# Exploring a nanobody interface with a MoaD/ThiS family protein

The starting design is a 126-residue nanobody that sets its three CDR loops against a helix and the neighboring loops of a MoaD/ThiS family protein from Candidatus Yanofskybacteria. All structures and effects on binding described here are computed, and none has been tested experimentally.

Target sequence: METEKPKDRNPSTKELEHTVTIGGKPEKVSLEPGARLSDLLKKFLKTHPGLNLAGHSILLNSRLINHHEGELKENPILVQPSTVTIAPRLSGG

Starting nanobody: QVQLVESGGGLVQAGGSLRLSCAVSGRYAVILAEGWFRQAPGKEREFVAGIDVVDGSTYVADSAKGRFTISRDNAKNSVYLQMDSLKPEDTALYYCAASTRAYRGIPTSPSQYKYWGQGTQVTVSS

The predicted pose of the binder on its target:
């Protein structure tokens, strides 16, 4: 038997907790279900003044997501807790 | 490709009001701040108002404080500048701009904004 009831100021009980890693340092970011990769990146970048996605590769669950200076080539919905890695772009291409 | 398209400019009498709109296309873009700038002939482009896309906080330049209000419609991906109590010195070409970097406050320098619209003219007659 489940007890009650969240307070009216409580966060959503359906939020998903994602992880964003840069420089080997993981950071948790929570979003509502139905949020997209771009929403995750916006929320993450808000707490990292000066970070510019240009010059970095973005991996979603170890798969490369192509982008041109932050304009993503695909923007999937995050239907489950996901891991995003932001890594310096390799030279040569 | 990010595009910003301003609208709502025009000719208005002093004391009147206008509402500028900026439609931001490029739904895959990670935009963190949006702002309005203006440029009168012979002058440098100056900051008018800005909004943080993530938390909705705003900042309005001293010359417009109390008269202009910036707001955003997330569903339409649009940003607005409500301009009240207009003065002849508000006459300028008004630009919408977008930044892809996070700053500790609302960025107020043109160099902090990557994308720009072509501008909408506001002319305030006496």
């Amino acid at each position: 038997m489940e007890t009650e009831k969240p307070k009216d100021r409580n966060p959503s009980t359906k939020e998903l907790e994602h992880t964003v890693t840069i420089g080997g340092k993981p950071e948790k970011v929570s979003l509502e279900p139905g949020a997209r990769l771009s929403d995750l990146l916006k929320k993450f970048l808000k707490t990292h003044p000066g970070l510019n996605l240009a010059g970095h590769s973005i991996l979603l669950n170890s798969r490369l997501i192509n982008h041109h200076e932050g304009e993503l080539k695909e923007n999937p919905i995050l239907v489950q807790p996901s891991t995003v890695t932001i890594a310096p772009r390799l030279s040569g291409g | 490709q990010v595009q910003l398209v301003e609208s709502g400019g025009g000719l208005v009498q002093a004391g009147g009001s206008l509402r500028l709109s900026c439609a931001v296309s490029g739904r895959y873009a990670v935009i963190l701040a949006e702002g309005w700038f203006r440029q009168a002939p012979g002058k440098e482009r100056e900051f008018v108002a800005g909004i943080d896309v993530v938390d909705g906080s705003t900042y309005v330049a001293d010359s417009a404080k109390g008269r202009f209000t910036i707001s955003r419609d997330n569903a339409k991906n649009s940003v607005y500048l409500q301009m009240d109590s207009l003065k002849p010195e508000d006459t300028a070409l008004y630009y919408c701009a977008a930044s892809t970097r996070a700053y500790r406050g609302i960025p107020t320098s043109p160099s902090q904004y990557k994308y720009w619209g072509q501008g909408t003219q506001v002319t305030v007659s006496s």

Numbering runs sequentially along each chain, without an antibody scheme. In CDR1, Tyr28 and Val30 make backbone hydrogen bonds with target Leu72 and Gly70, respectively, while Val30 and Leu32 rest on the helix around target Lys42. In CDR2, Asp52 and Asp55 form salt bridges with target Lys46, and Val54 lies against both lysines. In CDR3, Arg101, Ala102 and Arg104 meet the target loop from Pro49 to Asn52, and Lys114 pairs with target Glu69.

## 1. R104K

The takeaway for R104K is that predicted binding holds about steady. Arg104 in CDR3 leans on target Pro49, whereas lysine keeps the positive charge but finds no lasting partner. That contact appears to contribute little, and the starting design remains the current lead.

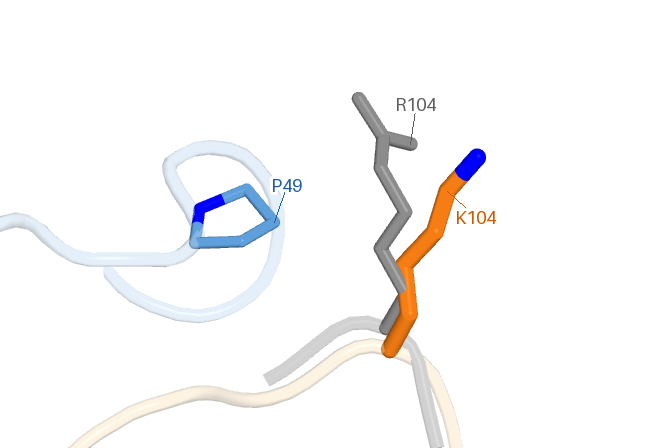
R104K beside target Pro49, with the old side chain in gray, the new one in orange and the target in blue. Here and below, any dashes link polar atoms that lie close in one sampled model; some don't hold up in repeat predictions, and the text doesn't count them.

## 2. V54Y and Y115R

What V54Y and Y115R do to modeled binding is weaken it. Val54 fits against target Lys42 and Lys46, while Tyr115 in CDR3 only grazes target Glu69. The candidate cannot be placed reliably, so there are no new contacts to read. A tyrosine ring might crowd the lysines, but either mutation could be responsible, and neither is kept.

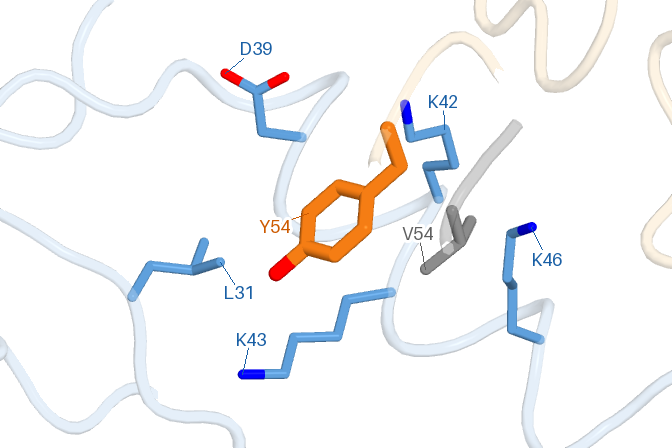
V54Y with target Leu31, Asp39, Lys42, Lys43 and Lys46.

## 3. I31W

My expectation from the models is that I31W weakens binding. Ile31 only brushes target Lys42, yet with tryptophan there the nanobody has no dependable placement. Since this position lies between the binder's Val30 and Leu32, a bulky indole may disturb how CDR1 presents them to the helix. The current lead stands.

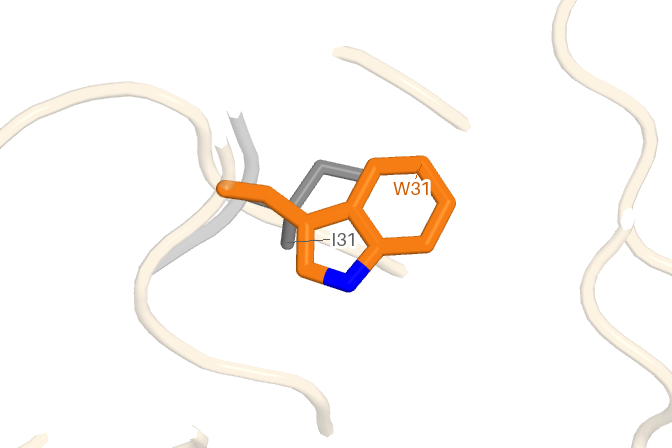
I31W, with no target residue near enough to be drawn.

## 4. A102V and Y115I

Against the target, the candidate with A102V and Y115I is predicted to perform far worse than the current lead. Ala102 makes a backbone hydrogen bond with target Gly50, and Tyr115 lies at the edge of target Glu69; after mutation, the binding geometry is uncertain. Both replacements branch close to the backbone and could reshape CDR3, though their effects cannot be separated. Both are dropped.

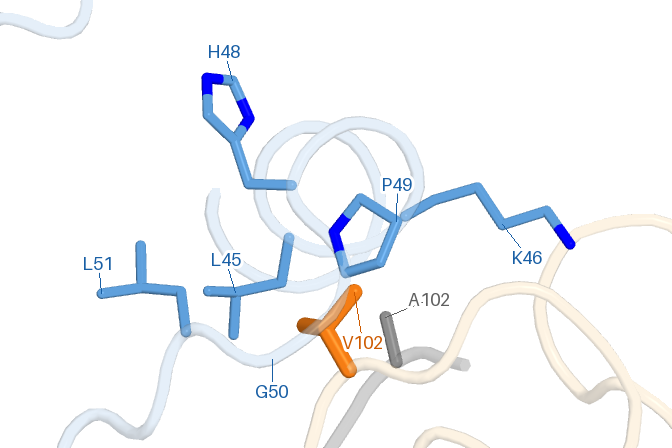
A102V laid onto the earlier design's pose, with target Leu45, Lys46 and His48 through Leu51.

## 5. L32Q and A102Y

Evaluated together, L32Q and A102Y give much weaker predicted binding than the current lead. Leu32 covers target Lys42 and Leu45, and Ala102 bonds to the target backbone at Gly50, but the candidate yields no convincing complex. Glutamine may be too polar for that helical patch, or tyrosine too large beside the loop. Neither goes forward.

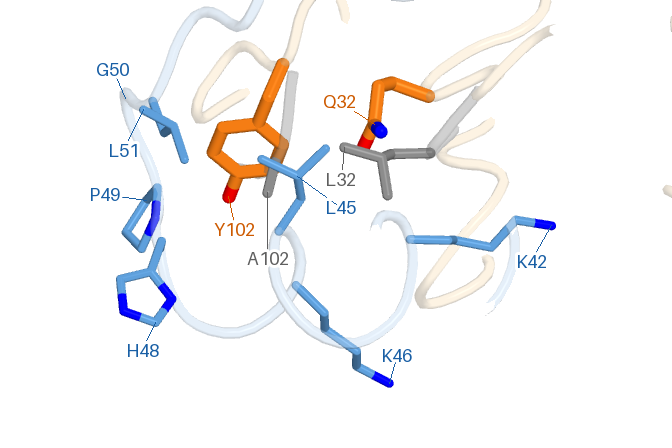
A102Y and L32Q with target Lys42, Leu45, Lys46 and His48 through Leu51.

## 6. R101Q and A102Q

For R101Q with A102Q, the upshot is that computed binding stays about level. Arg101 donates a hydrogen bond to the backbone of target Gly50 and lies against Asn52, whereas Gln101 merely skims both. Gln102 gives up alanine's backbone bond to Gly50 but reaches target Leu45, Lys46 and Pro49, and binder Asp55 gains packing against Lys46. The new packing may offset the lost bonds. The starting design is still the current lead.

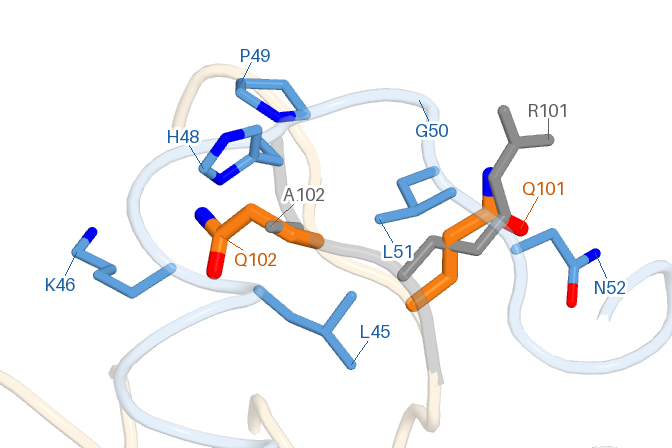
A102Q and R101Q with target Leu45, Lys46 and His48 through Asn52.

## 7. R101G

What R101G does to predicted binding is strengthen it. Arginine's contacts with target Gly50 and Asn52 disappear, and glycine makes no persistent contact in this model. Next door, however, binder Ala102 settles onto target Leu45 and Pro49.

I infer that shedding the long side chain, or gaining glycine's backbone freedom, lets CDR3 sit more snugly. A residue can make respectable contacts and still hold its neighbors back. This candidate becomes the current lead.

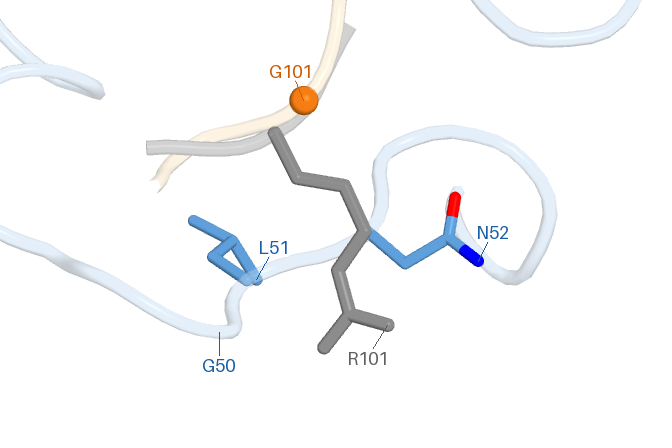
R101G beside target Gly50, Leu51 and Asn52.

## 8. Y28N and T100L

My reading of the prediction is that Y28N with T100L strengthens binding. Asn28 preserves tyrosine's backbone hydrogen bond with target Leu72 and its packing against Leu72 and Asn75, so the ring seems dispensable. In CDR3, Thr100 has no stable partner, while the larger, nonpolar leucine reaches target Gly70, where the absence of a side chain leaves the backbone accessible.

Binder Ala102 loses touch with target Pro49. The leucine contact is a plausible source of the gain, although neither mutation is tested alone. Both join R101G in the current lead.

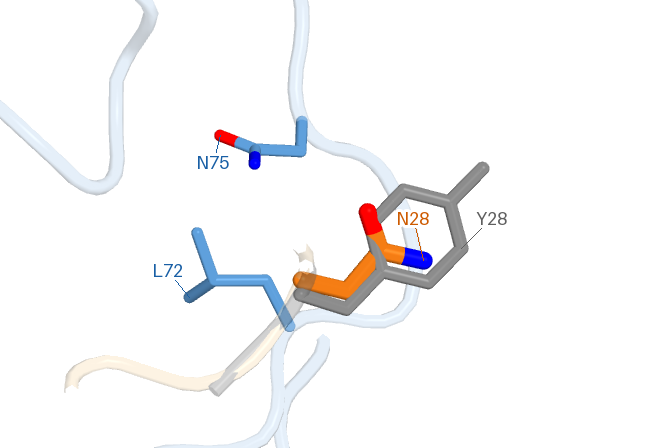
Y28N beside target Leu72 and Asn75.

## 9. K114F and Y115L

In the models, the candidate carrying K114F and Y115L performs worse than the current lead. Lys114 forms a salt bridge with target Glu69, and Tyr115 by now donates a hydrogen bond to target Glu71. Phe114 finds no steady contact, and Leu115 only grazes Glu69.

Other contacts shift both ways: binder Val2 gains packing on target Glu71, for example, while binder Ala29 loses it. The likeliest explanation is that hydrocarbon side chains cannot replace polar partners for these carboxylates. Neither mutation is retained.

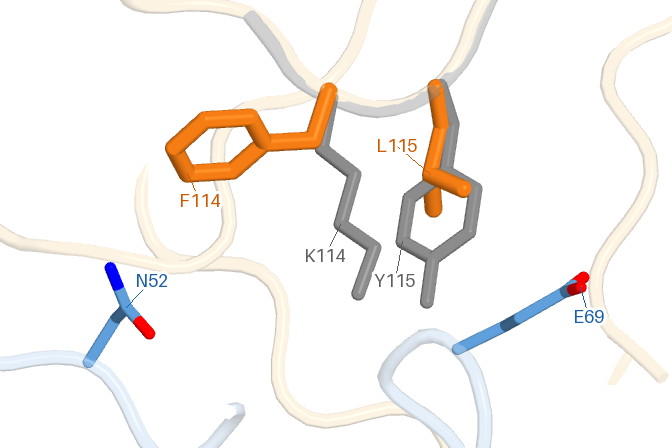
K114F and Y115L with target Asn52 and Glu69, the old binder laid onto the new pose.

## 10. N28D and A102M

With N28D and A102M, the nanobody is computed to bind more weakly than the current lead. Asp28 keeps asparagine's contacts and adds a hydrogen bond to target Asn75. Met102 retains the backbone bond with target Gly50 but loses alanine's packing on Leu45.

Further away, binder Arg27 and Tyr115 lose their hydrogen bonds to target Asn75 and Glu71, and Leu100 leaves target Gly70. These scattered losses seem to outweigh both the new bond and added packing of binder Asp55 on target Lys46. The current lead is unchanged.

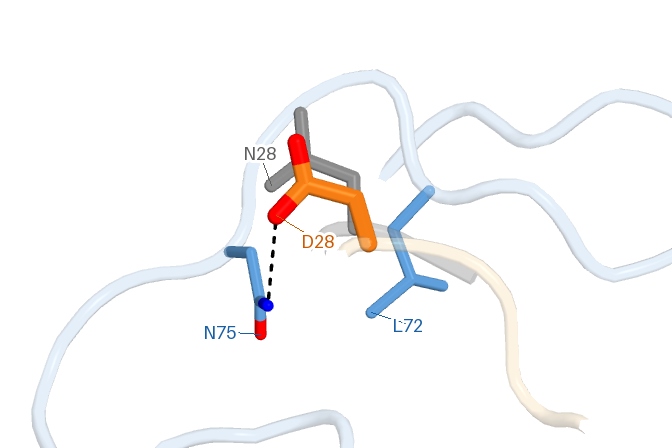
N28D beside target Leu72 and Asn75.

## 11. A102R and Y115N

The takeaway for A102R with Y115N is that predicted binding improves. Arg102 exchanges alanine's contacts with target Leu45 and Gly50 for packing against Asn52, a polar neighbor that may suit its long, charged side chain. Asn115 keeps the hydrogen bond to target Glu71 with a much smaller group.

Binder Leu100 shifts from target Gly70 to Glu71, where framework Val2 joins it, and Asp55 replaces Asp52 in packing against target Lys46. Removing the ring may allow a closer fit around Glu71, but the credit belongs to the pair. Both enter the current lead.

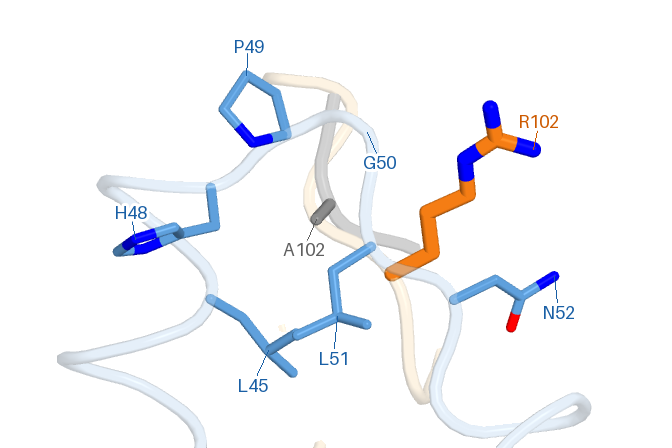
A102R with target Leu45 and His48 through Asn52.

## 12. V54F and N115Y

The modeled effect of V54F and N115Y is to weaken binding greatly. Val54 rests on target Lys42 and Lys46, and Asn115 bonds to target Glu71, but the candidate has no trustworthy pose to compare. Earlier leads accommodate Tyr115, so I suspect the phenylalanine, which echoes the ring at position 54 in candidate 2. The reversion could contribute too, and both are set aside.

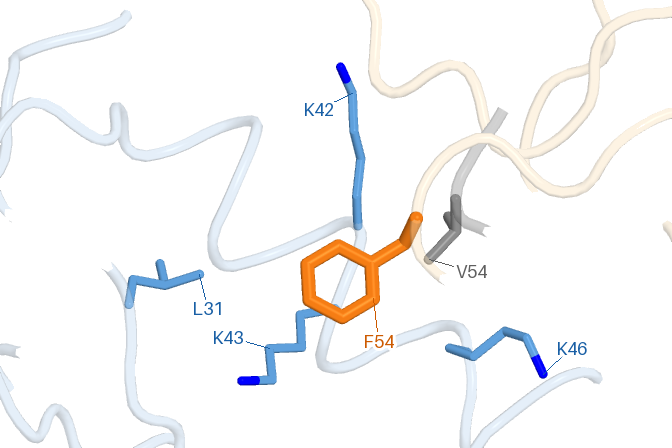
V54F with target Leu31, Lys42, Lys43 and Lys46.

## 13. V30T and V54I

Going by the models, I expect V30T with V54I to weaken binding sharply. Val30 nestles among target Ser38, Leu41, Lys42, Leu53, Gly70 and Leu72, while Val54 meets the helix lysines. Where their replacements sit is unresolved.

Threonine has nearly valine's shape but would bring a hydroxyl into a leucine-lined pocket, probably at a cost in lost hydration. Isoleucine adds bulk where space may be tight. Either could be responsible, and the current lead keeps both valines.

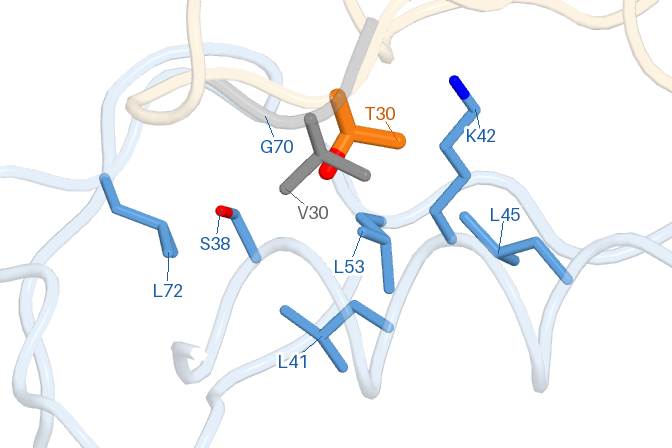
V30T among target Ser38, Leu41, Lys42, Leu45, Leu53, Gly70 and Leu72.

## 14. D52L and Y103L

Against the target, the D52L and Y103L candidate is predicted to fare far worse than the current lead. Asp52 forms a salt bridge with target Lys46, while Tyr103 in CDR3 hydrogen-bonds to that lysine and lies across it, Leu45 and Pro49. No reliable arrangement emerges for the leucines. Neither can supply a charge or a side-chain hydrogen bond, so stripping partners from Lys46 is a reasonable explanation. Both mutations are discarded.

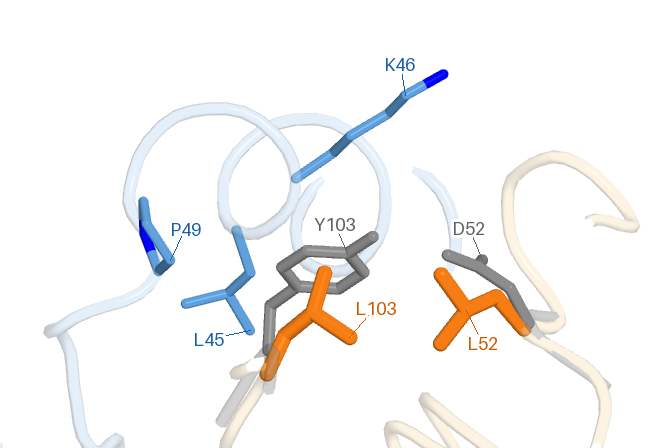
Y103L and D52L with target Leu45, Lys46 and Pro49.

## 15. I31T and L100V

Evaluated as a pair, I31T and L100V give predicted binding about as strong as the current lead's. Thr31 brushes target Lys42 just as isoleucine does. Val100 touches target Gly70 in place of leucine's contact with Glu71, and binder Asn28 adds a hydrogen bond to the backbone of target Leu72. Both positions seem to tolerate these smaller residues, but the current lead stays.

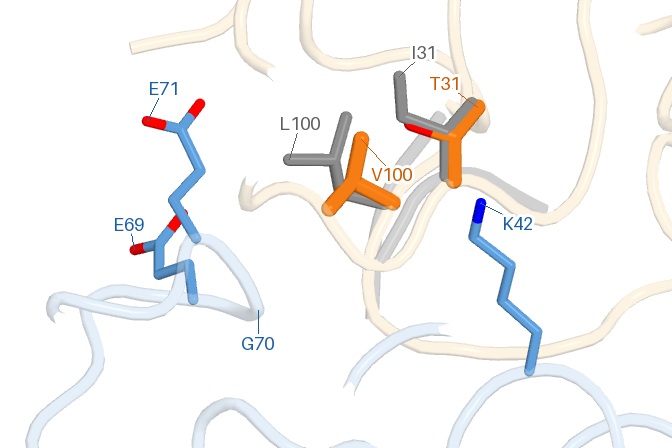
L100V and I31T with target Lys42, Glu69, Gly70 and Glu71.

## 16. R27H and R102N

For R27H with R102N, the message is that modeled binding holds roughly steady. In CDR1, His27 keeps arginine's packing on target Arg36 and its backbone hydrogen bond to Asn75, while removing a close approach of positive charges. Asn102 lies against target Asn52 as arginine does. The contacts do not explain why easing the repulsion brings no clear gain, and neither mutation is adopted.

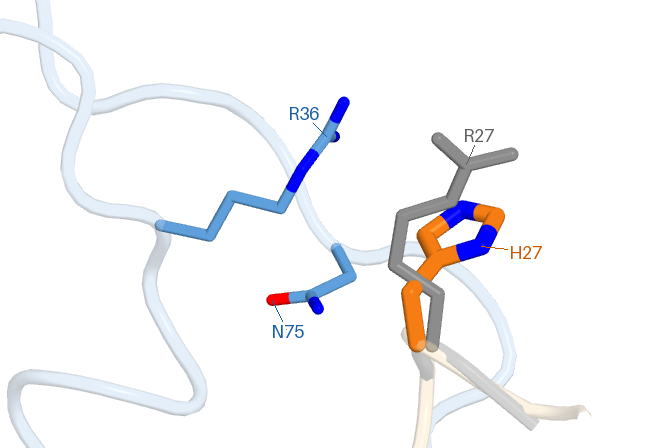
R27H beside target Arg36 and Asn75.

## The final design and what the target favors

The best design overall is candidate 11, carrying Y28N, T100L, R101G, A102R and Y115N. It is predicted to bind far better than the start, and its interface is modeled with confidence.

Final nanobody: QVQLVESGGGLVQAGGSLRLSCAVSGRNAVILAEGWFRQAPGKEREFVAGIDVVDGSTYVADSAKGRFTISRDNAKNSVYLQMDSLKPEDTALYYCAASLGRYRGIPTSPSQYKNWGQGTQVTVSS

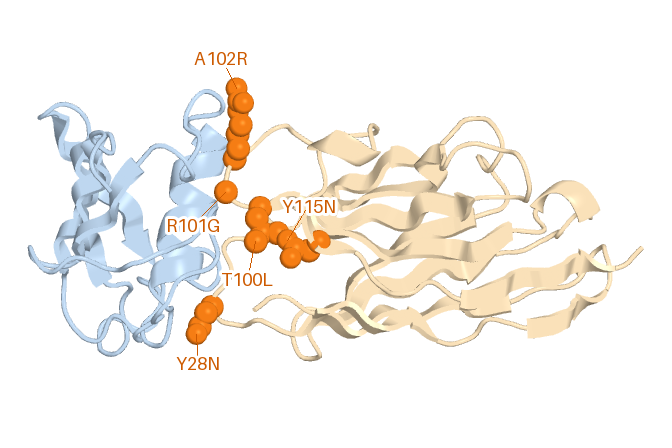
The whole final complex, with the target in pale blue, the binder in pale orange and side chains that differ from the start as orange spheres.

Along the target helix, the predictions favor nonpolar packing: binder Val30 in the pocket lined by target Leu41, Leu53 and Leu72, Leu32 over target Lys42 and Leu45, and a compact Val54 against the lysines. They also favor surrounding target Lys46 with the binder's acidic Asp52 and Asp55 and its hydrogen-bonding Tyr103.

Along the target loops, they favor glycine at binder position 101, which in the final model makes a backbone hydrogen bond with target Leu53. An aliphatic residue at 100 and a hydrogen-bond donor at 115 suit the stretch around target Gly70 and Glu71. Arginine or asparagine serves at 102, and asparagine at 28 suffices to keep the backbone pairing with target Leu72.

The predictions argue against tryptophan at binder position 31. With less certainty, because the mutations come in pairs, they also disfavor enlarging Val54, making 30 or 32 polar, placing valine, tyrosine or methionine at 102, and replacing the polar partners of target Lys46, Glu69 and Glu71 with hydrocarbon side chains.